The starting design is a 75-residue minibinder that lays its first two helices, and the loop between them, against the strands and loops of an mRNA interferase from Prevotella sp.

Target sequence: MVSQFDVYWVDLNPTKGAEMQKIRPCVVVSPNELNEHLQTIIVIPVTSSLHYYPFRVECTIMGKCGEIATDQIRTIDRSRLKNKICQLADKEIEALRGILVEMFQ

Starting binder: GLSPKEKAEILAKELEEAGRKYPARKERGDYDEEKFKRVFARAWIAFDRLDEVKSDKEAEELFDEFEELIDLLSQ

Backbone model:
Amino acid sequence: MVSQFDVYWVDLNPTKGAEMQKIRPCVVVSPNELNEHLQTIIVIPVTSSLHYYPFRVECTIMGKCGEIATDQIRTIDRSRLKNKICQLADKEIEALRGILVEMFQ
Amino acid sequence: GLSPKEKAEILAKELEEAGRKYPARKERGDYDEEKFKRVFARAWIAFDRLDEVKSDKEAEELFDEFEELIDLLSQ
């Protein structure tokens, strides 16, 4: 079951230009009501390169600091999902929800 | 020849391909989830370092890291 705010290994390739690529952690942000029905999932990739860009959210994945790169939000086919890593901590979920509302208002 | 960065990029692509194929082992009963996690916990950081590599020395270190990770995943 793929749930909102789960973190998965995702194969982001192929990509174009400055799109984040390779196999990396991604946060599922589509709601469970859609995840139950659609073949597509909405994800946000995580980078370990800490640049402190606006609207990015800090997180810890497998004990390493990262940034949830909200500017790279992406719809993917479910087949791109590999293994589940974890679910975001409650503090990280709260921060991400707030940033997503702000980014799209 | 290839620059150290170009050599590391080749191995990064090889590691990524190996990771892409690795879940198929679930169907054969030959899948080690902890191994995949250990390898890719190191790999994704190395991928990001490669994108911002600053010196030939660092690129050579990344080459060695990718080579080790490929070997680990293939075992």

Every structure here is modelled, and every verdict on binding is a prediction drawn from that model, not a measurement.

On the binder's helix 2, Trp44 rests against target Trp9, Pro25, Val46, Thr47, Ser48, Ile61 and Met62, while Phe36 and Phe40 also meet target Trp9. One turn along, binder Asp48 pairs with target Arg24. Helix 1 contributes Glu16 and Arg20, and the loop contributes Tyr31. All mutations are in the binder, and each mutant is compared with the parent sequence, meaning the best design so far.

Q: What does Glu16→Ser do on helix 1?

A: Predicted affinity falls. Glu16 hydrogen-bonds to target Asn13 and the Ile23 backbone, and lies against target Lys22 and Ile23. Serine is probably too short to do the same, though the mutant cannot be placed reliably.

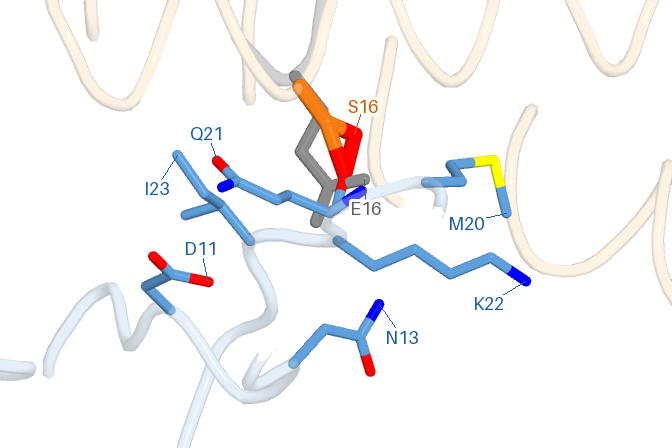
Glu16→Ser, with the old side chain gray, the new one orange, and target residues including Asp11, Asn13, Lys22 and Ile23 blue. In every panel, a dashed line is a polar contact in that particular model; some don't hold up in repeat predictions, and the text doesn't count them.

Q: How does Phe36→His/Phe47→Trp fare on helix 2?

A: Predicted affinity falls sharply, and no dependable binding arrangement emerges. Phe36 touches target Trp9 and Asn83, and Phe47 leans on target Lys22. Histidine may be too polar or tryptophan too bulky, but the pair cannot tell us which.

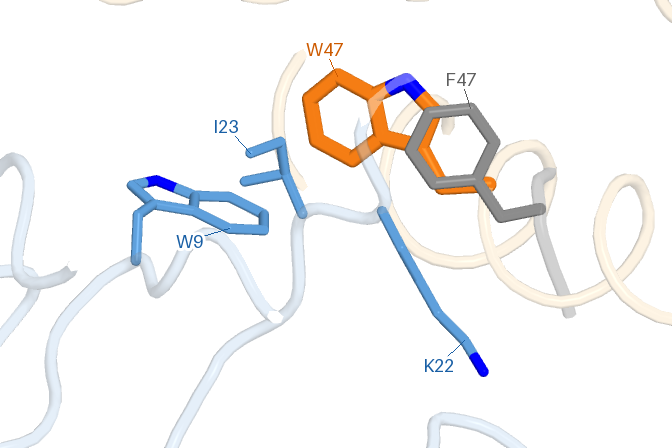
Phe47→Trp beside target Trp9, Lys22 and Ile23.

Q: What about two alanines, Lys5→Ala/Asp48→Ala?

A: There is a large fall in predicted affinity. Lys5 has no lasting target contact, whereas Asp48 forms a salt bridge with target Arg24 and hydrogen bonds with target Thr47 and Ser48. Losing that network is the likelier cause, although the mutant's structure is uncertain.

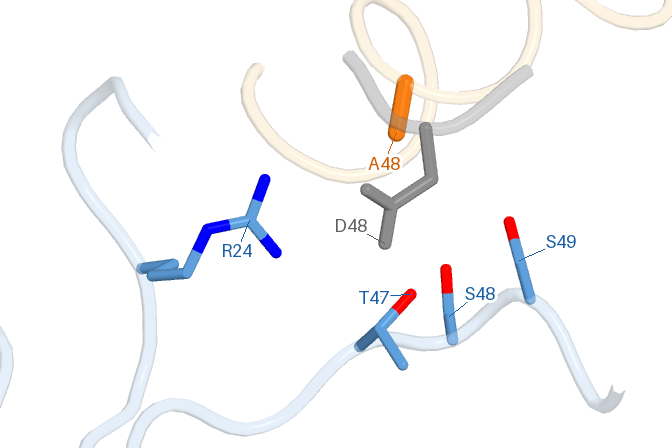
Asp48→Ala, overlaid on the parent's pose, with target Arg24, Thr47 and Ser48.

Q: Suppose each of two rings gains a hydroxyl, as in Phe36→Tyr/Phe47→Tyr?

A: Predicted affinity falls. The original rings lie against target Trp9, Asn83 and Lys22, where a hydroxyl might shed water without finding a partner. With no trustworthy placement, that remains a guess.

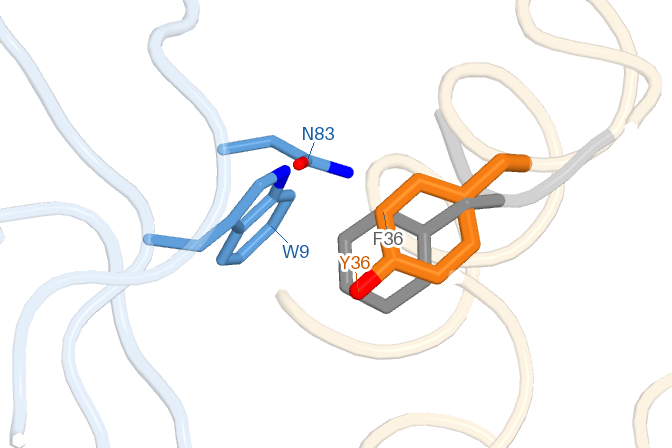
Phe36→Tyr near target Trp9 and Asn83.

Q: Where does Trp44→Phe/Phe47→His rank?

A: Far below the parent sequence in predicted affinity, with its docking unresolved. Phenylalanine probably cannot span Trp44's broad patch between target Trp9 and Met62, and histidine may also pack less well against target Lys22.

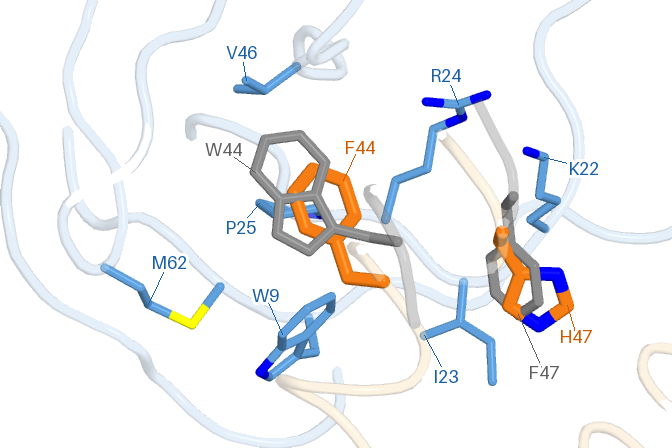
Trp44→Phe/Phe47→His among target Trp9, Lys22, Pro25, Val46 and Met62.

Q: What follows from Arg20→Tyr/Glu52→Arg?

A: Predicted affinity falls steeply. Arg20 forms a salt bridge with target Asp11, and Glu52 on helix 2 hydrogen-bonds to target His51. The new contacts are unknown, but removing the first charge and reversing the second could each hurt.

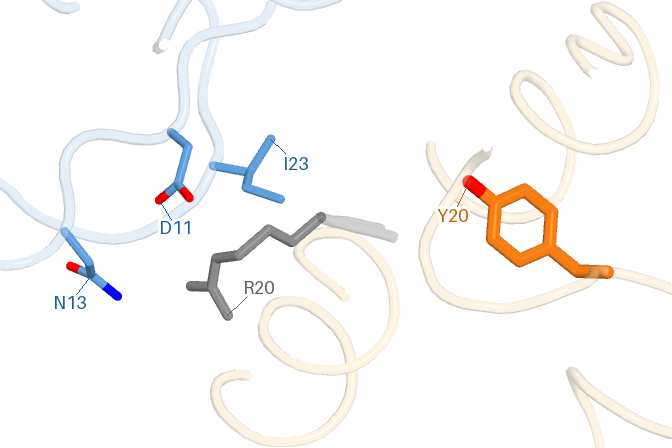
Arg20→Tyr, overlaid on the parent's pose, with target Asp11, Asn13 and Ile23.

Q: And Trp44→Tyr/Glu52→Gln?

A: The fall in predicted affinity is large, leaving no clear binding mode. Glutamine could in principle still bond to target His51, so suspicion rests on tyrosine, which brings a smaller ring and a hydroxyl to a largely nonpolar patch.

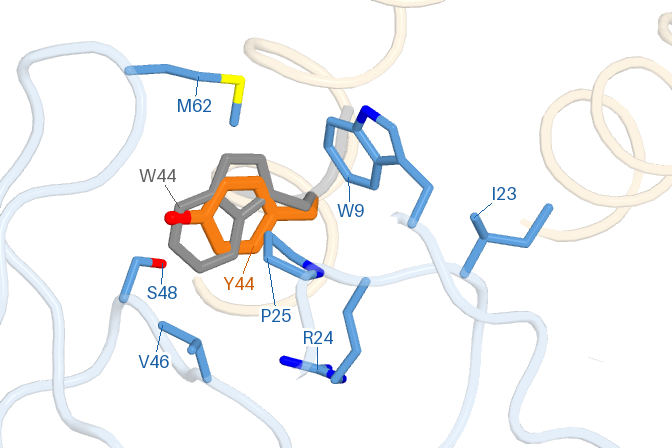
Trp44→Tyr among target Trp9, Pro25, Val46, Ser48 and Met62.

Q: What happens in the loop with Tyr31→Phe?

A: Predicted affinity falls a long way, and the binder's position becomes uncertain. Only a hydroxyl is removed, which suggests that Tyr31's hydrogen bond to target Asn83 helps secure this edge of the interface.

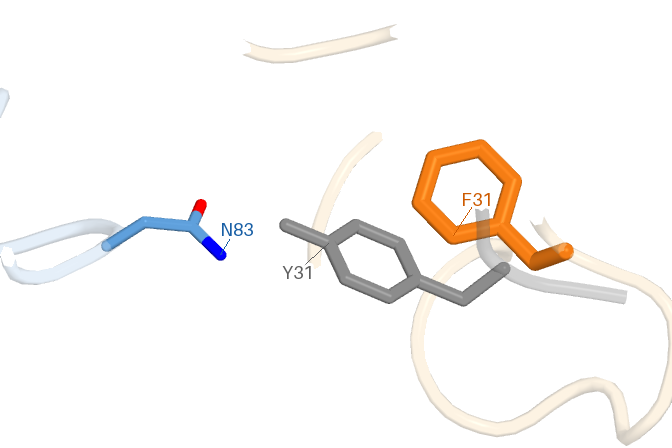
Tyr31→Phe, overlaid on the parent's pose, beside target Asn83.

Q: How does Phe40→Trp/Phe47→Leu compare?

A: Predicted affinity falls. Trp40 still meets target Trp9 and Ile23, and Leu47 still meets target Lys22. However, binder Phe36 loses target Trp9, perhaps displaced by its larger neighbor. Binder Glu16 no longer sits close to the like charge of target Asp11, but any relief seems insufficient.

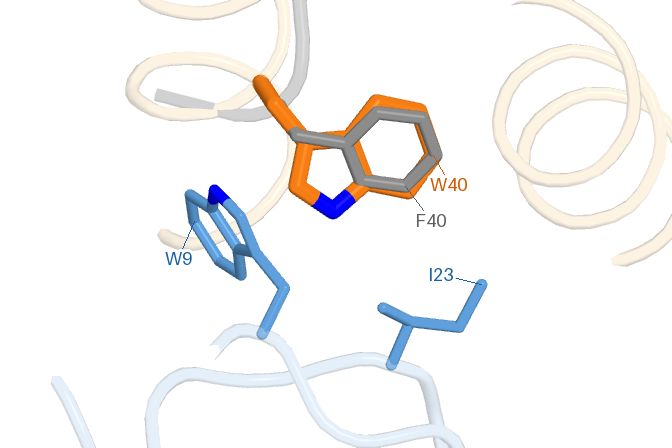
Phe40→Trp beside target Trp9 and Ile23.

Q: What would you expect of Arg20→Lys/Glu52→Leu?

A: This mutant's predicted affinity falls, and its contacts cannot be read with confidence. Lysine keeps the charge but may engage target Asp11 less well than arginine's forked tip. Leucine's side chain cannot hydrogen-bond to target His51.

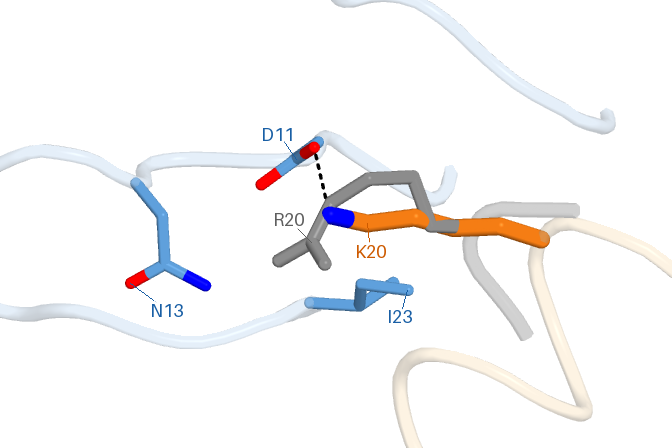
Arg20→Lys near target Asp11, Asn13 and Ile23.

Q: What comes of Glu33→Asn/Trp44→Tyr on helix 2?

A: Predicted affinity falls heavily, with no reliable complex to inspect. Glu33 only grazes target Asn83, so the loss of Trp44's extensive packing is the more plausible cause, as in the earlier Tyr44 mutant.

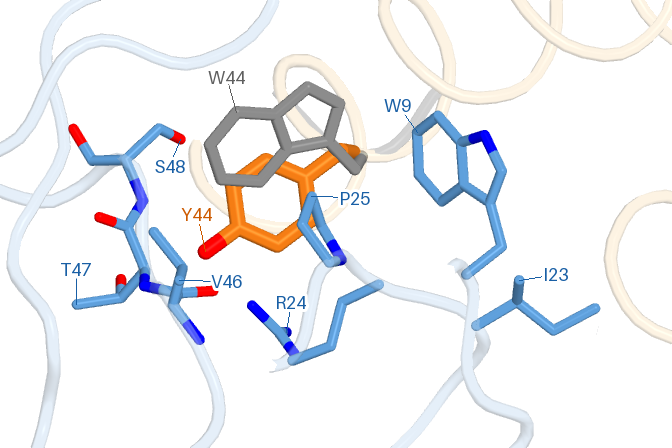
Trp44→Tyr, overlaid on the parent's pose, with target Trp9, Pro25, Val46, Thr47 and Ser48.

Q: What does Lys26→Ile do on helix 1?

A: Predicted affinity rises, and this mutant becomes the parent sequence. Neither side chain holds a steady contact with the target here, so the contacts do not explain the gain.

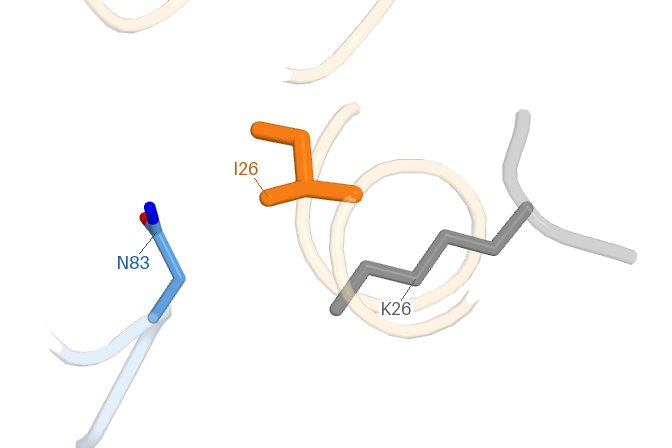
Lys26→Ile, with the old binder overlaid on the new pose, near target Asn83.

Q: What if an acid is lengthened, with Asp48→Glu?

A: Predicted affinity falls sharply, and the docking is unsettled. The charge is unchanged, so the network with target Arg24, Thr47 and Ser48, including the Ser48 backbone, probably depends on aspartate's shorter reach.

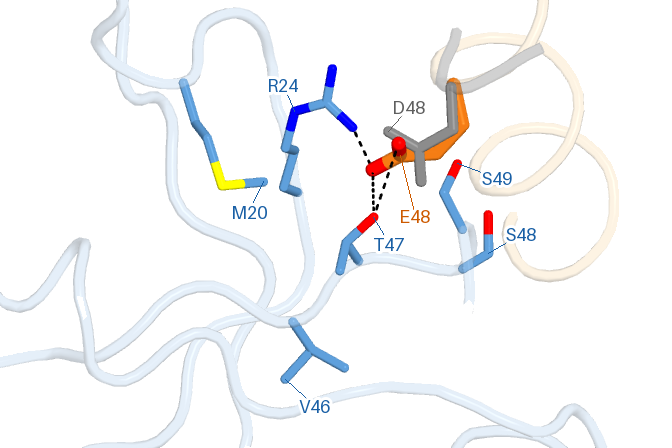
Asp48→Glu among target Arg24, Val46, Thr47 and Ser48.

Q: How does Glu16→Gly/Trp44→Phe turn out?

A: Predicted affinity falls a great deal, without a convincing pose. Glycine gives up the bonds to target Asn13 and Ile23 and may loosen helix 1, while phenylalanine offers less surface to target Trp9 and Pro25. Either could be responsible.

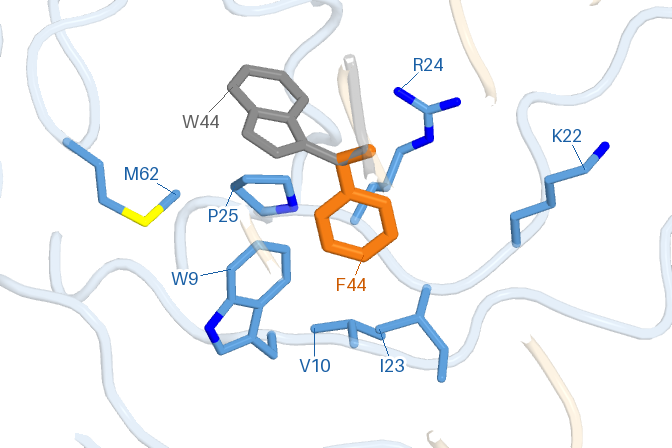
Trp44→Phe, overlaid on the parent's pose, with target Trp9, Pro25 and Met62.

Q: And two glutamates, Arg20→Glu/Asp48→Glu?

A: The result is a steep fall in predicted affinity and no secure placement. Asp48→Glu does that alone, so we cannot tell what Glu20 adds, though it would be expected to repel target Asp11, the former salt-bridge partner.

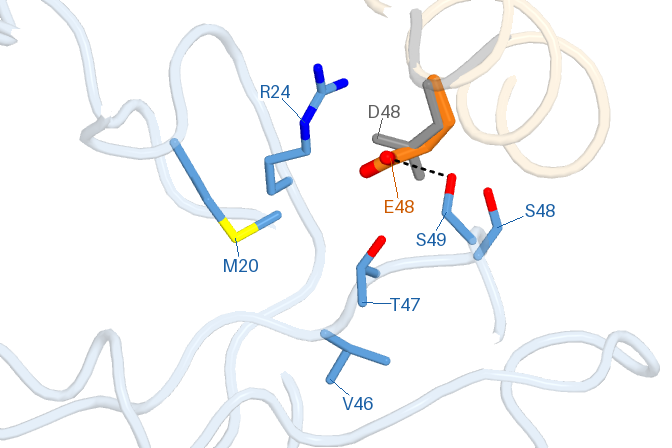
Asp48→Glu beside target Arg24, Thr47, Ser48 and Ser49.

Q: Binder Glu16 lies near target Asp11, so what does Glu16→Arg do?

A: Predicted affinity falls greatly. Reversing the charge looks attractive, but Glu16 also bonds to target Asn13 and the Ile23 backbone, beside the positive target Lys22. Arginine probably suits those neighbors poorly, though its position is unresolved.

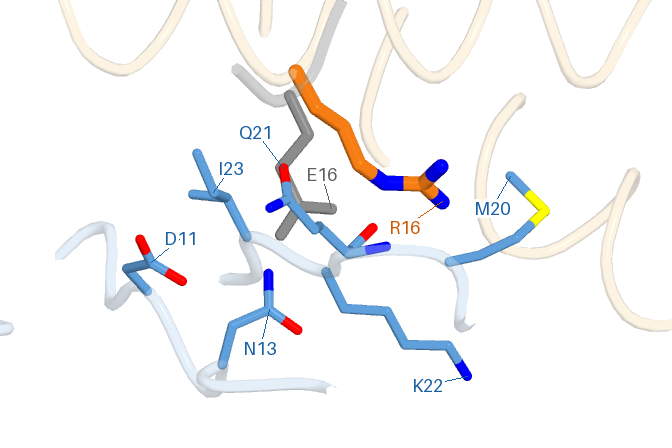
Glu16→Arg among target Asp11, Asn13, Lys22 and Ile23.

Q: What follows from Phe40→Met/Ala41→Val on helix 2?

A: Predicted affinity rises, and both mutations join Ile26 in the parent sequence. Met40 keeps target Trp9 but releases Ile23. Where Ala41 only brushes target Trp9 and Met62, Val41 packs against target Met62 and Lys64. Binder Trp44 trades target Met62 for Ile61 and gains a hydrogen bond to the target Val46 backbone. Binder Glu9 gains a salt bridge to target Lys22, while binder Phe36 loses target Trp9. Flexible methionine and fuller valine may together seat the helix better.

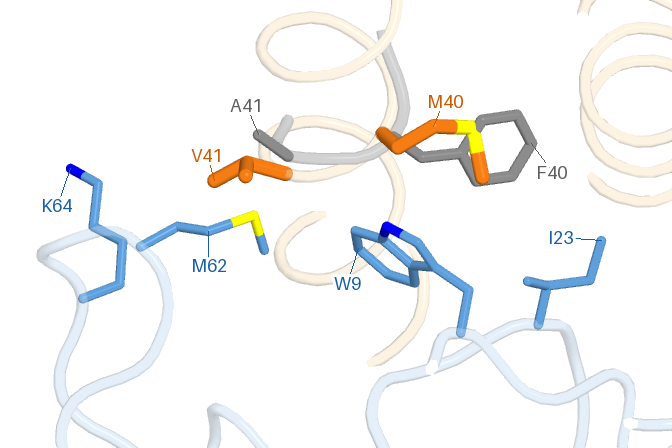
Phe40→Met/Ala41→Val with target Trp9, Ile23, Met62 and Lys64.

Q: What about Pro23→Leu/Ile26→Lys on helix 1?

A: A rise in predicted affinity makes this the parent sequence. Pro23 scarcely reaches target Asn83, whereas Leu23 rests on target Lys82. The restored Lys26 now hydrogen-bonds to target Asn83, as do binder Tyr31 and Glu33. Binder Phe36 regains target Trp9, and binder Glu9 loses its salt bridge. Removing proline may regularize the helix and bring lysine within reach, which could explain why Lys26 was dispensable earlier, but the two effects are not separated.

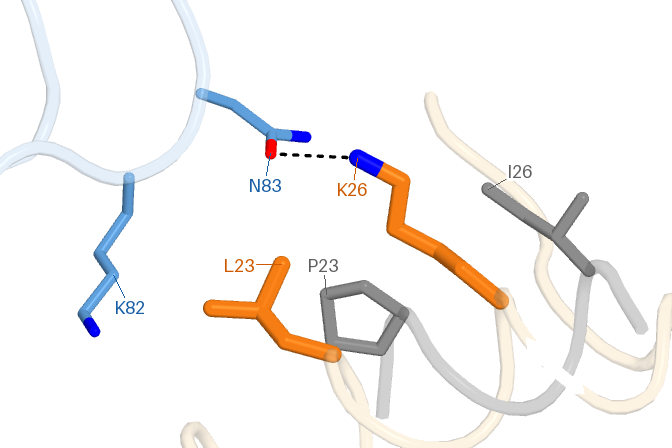
Pro23→Leu/Ile26→Lys beside target Lys82 and Asn83.

Q: How does Tyr31→Phe/Phe47→Leu fare?

A: Predicted affinity falls. Phe31 touches target Asn83 without the hydrogen bond, and Leu47 stays on target Lys22. Binder Glu16 and Asp48 lose packing against target Ile23 and Thr47, respectively. New contacts from binder Trp44 to target Gly66 and binder Asp51 to target Lys22 apparently do not compensate. Given the earlier Tyr31→Phe result, the missing hydroxyl is a likely contributor.

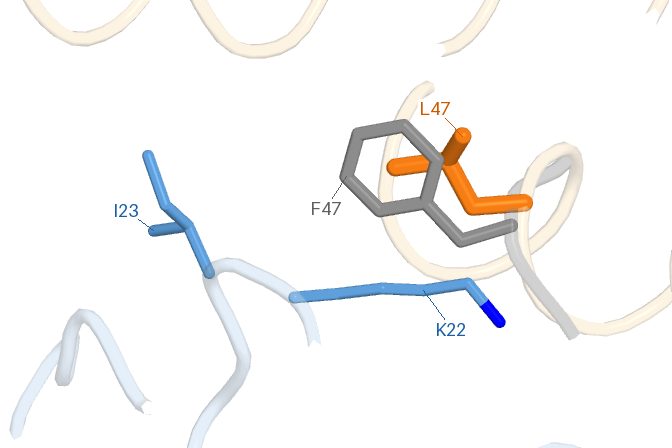
Phe47→Leu near target Lys22 and Ile23.

The best design of the series carries Pro23→Leu/Phe40→Met/Ala41→Val, with lysine back at position 26. Its predicted affinity is far above that of the start, and its interface is modelled with confidence.

Final binder: GLSPKEKAEILAKELEEAGRKYLARKERGDYDEEKFKRVMVRAWIAFDRLDEVKSDKEAEELFDEFEELIDLLSQ

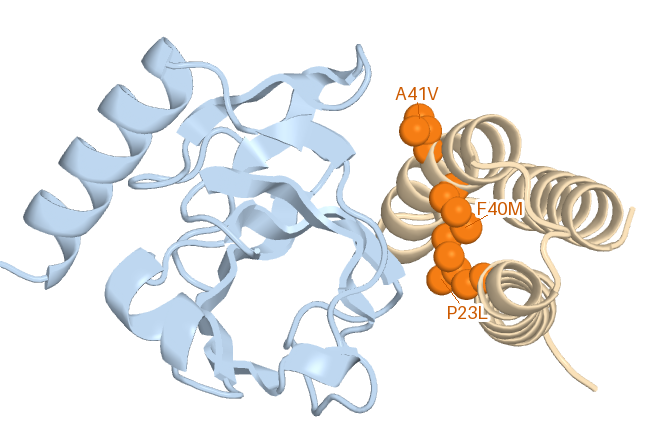
The whole final complex, with the target pale blue, the binder pale orange, and side chains that differ from the start as orange spheres.

What, then, does this target want? The predictions favor a binder with tryptophan at 44, spanning the patch around target Trp9, Pro25 and Val46, and aspartate at 48, fitted to target Arg24, Thr47 and Ser48. They favor glutamate at 16 for target Asn13 and the Ile23 backbone, despite the nearby like charge, and tyrosine at 31 for target Asn83. Single mutations support the choices at 16, 31 and 48, while the case for Trp44 rests on consistent results from double mutants.

Around these anchors, the models prefer flexible methionine at 40 together with compact valine at 41, and leucine at 23 together with lysine at 26. Binder Arg20, Phe36, Phe47 and Glu52 look worth keeping, although none is changed alone. The changes to avoid, on these predictions, are a smaller ring at 44, a longer or missing acid at 48, a short or positive side chain at 16, and loss of the hydroxyl at 31.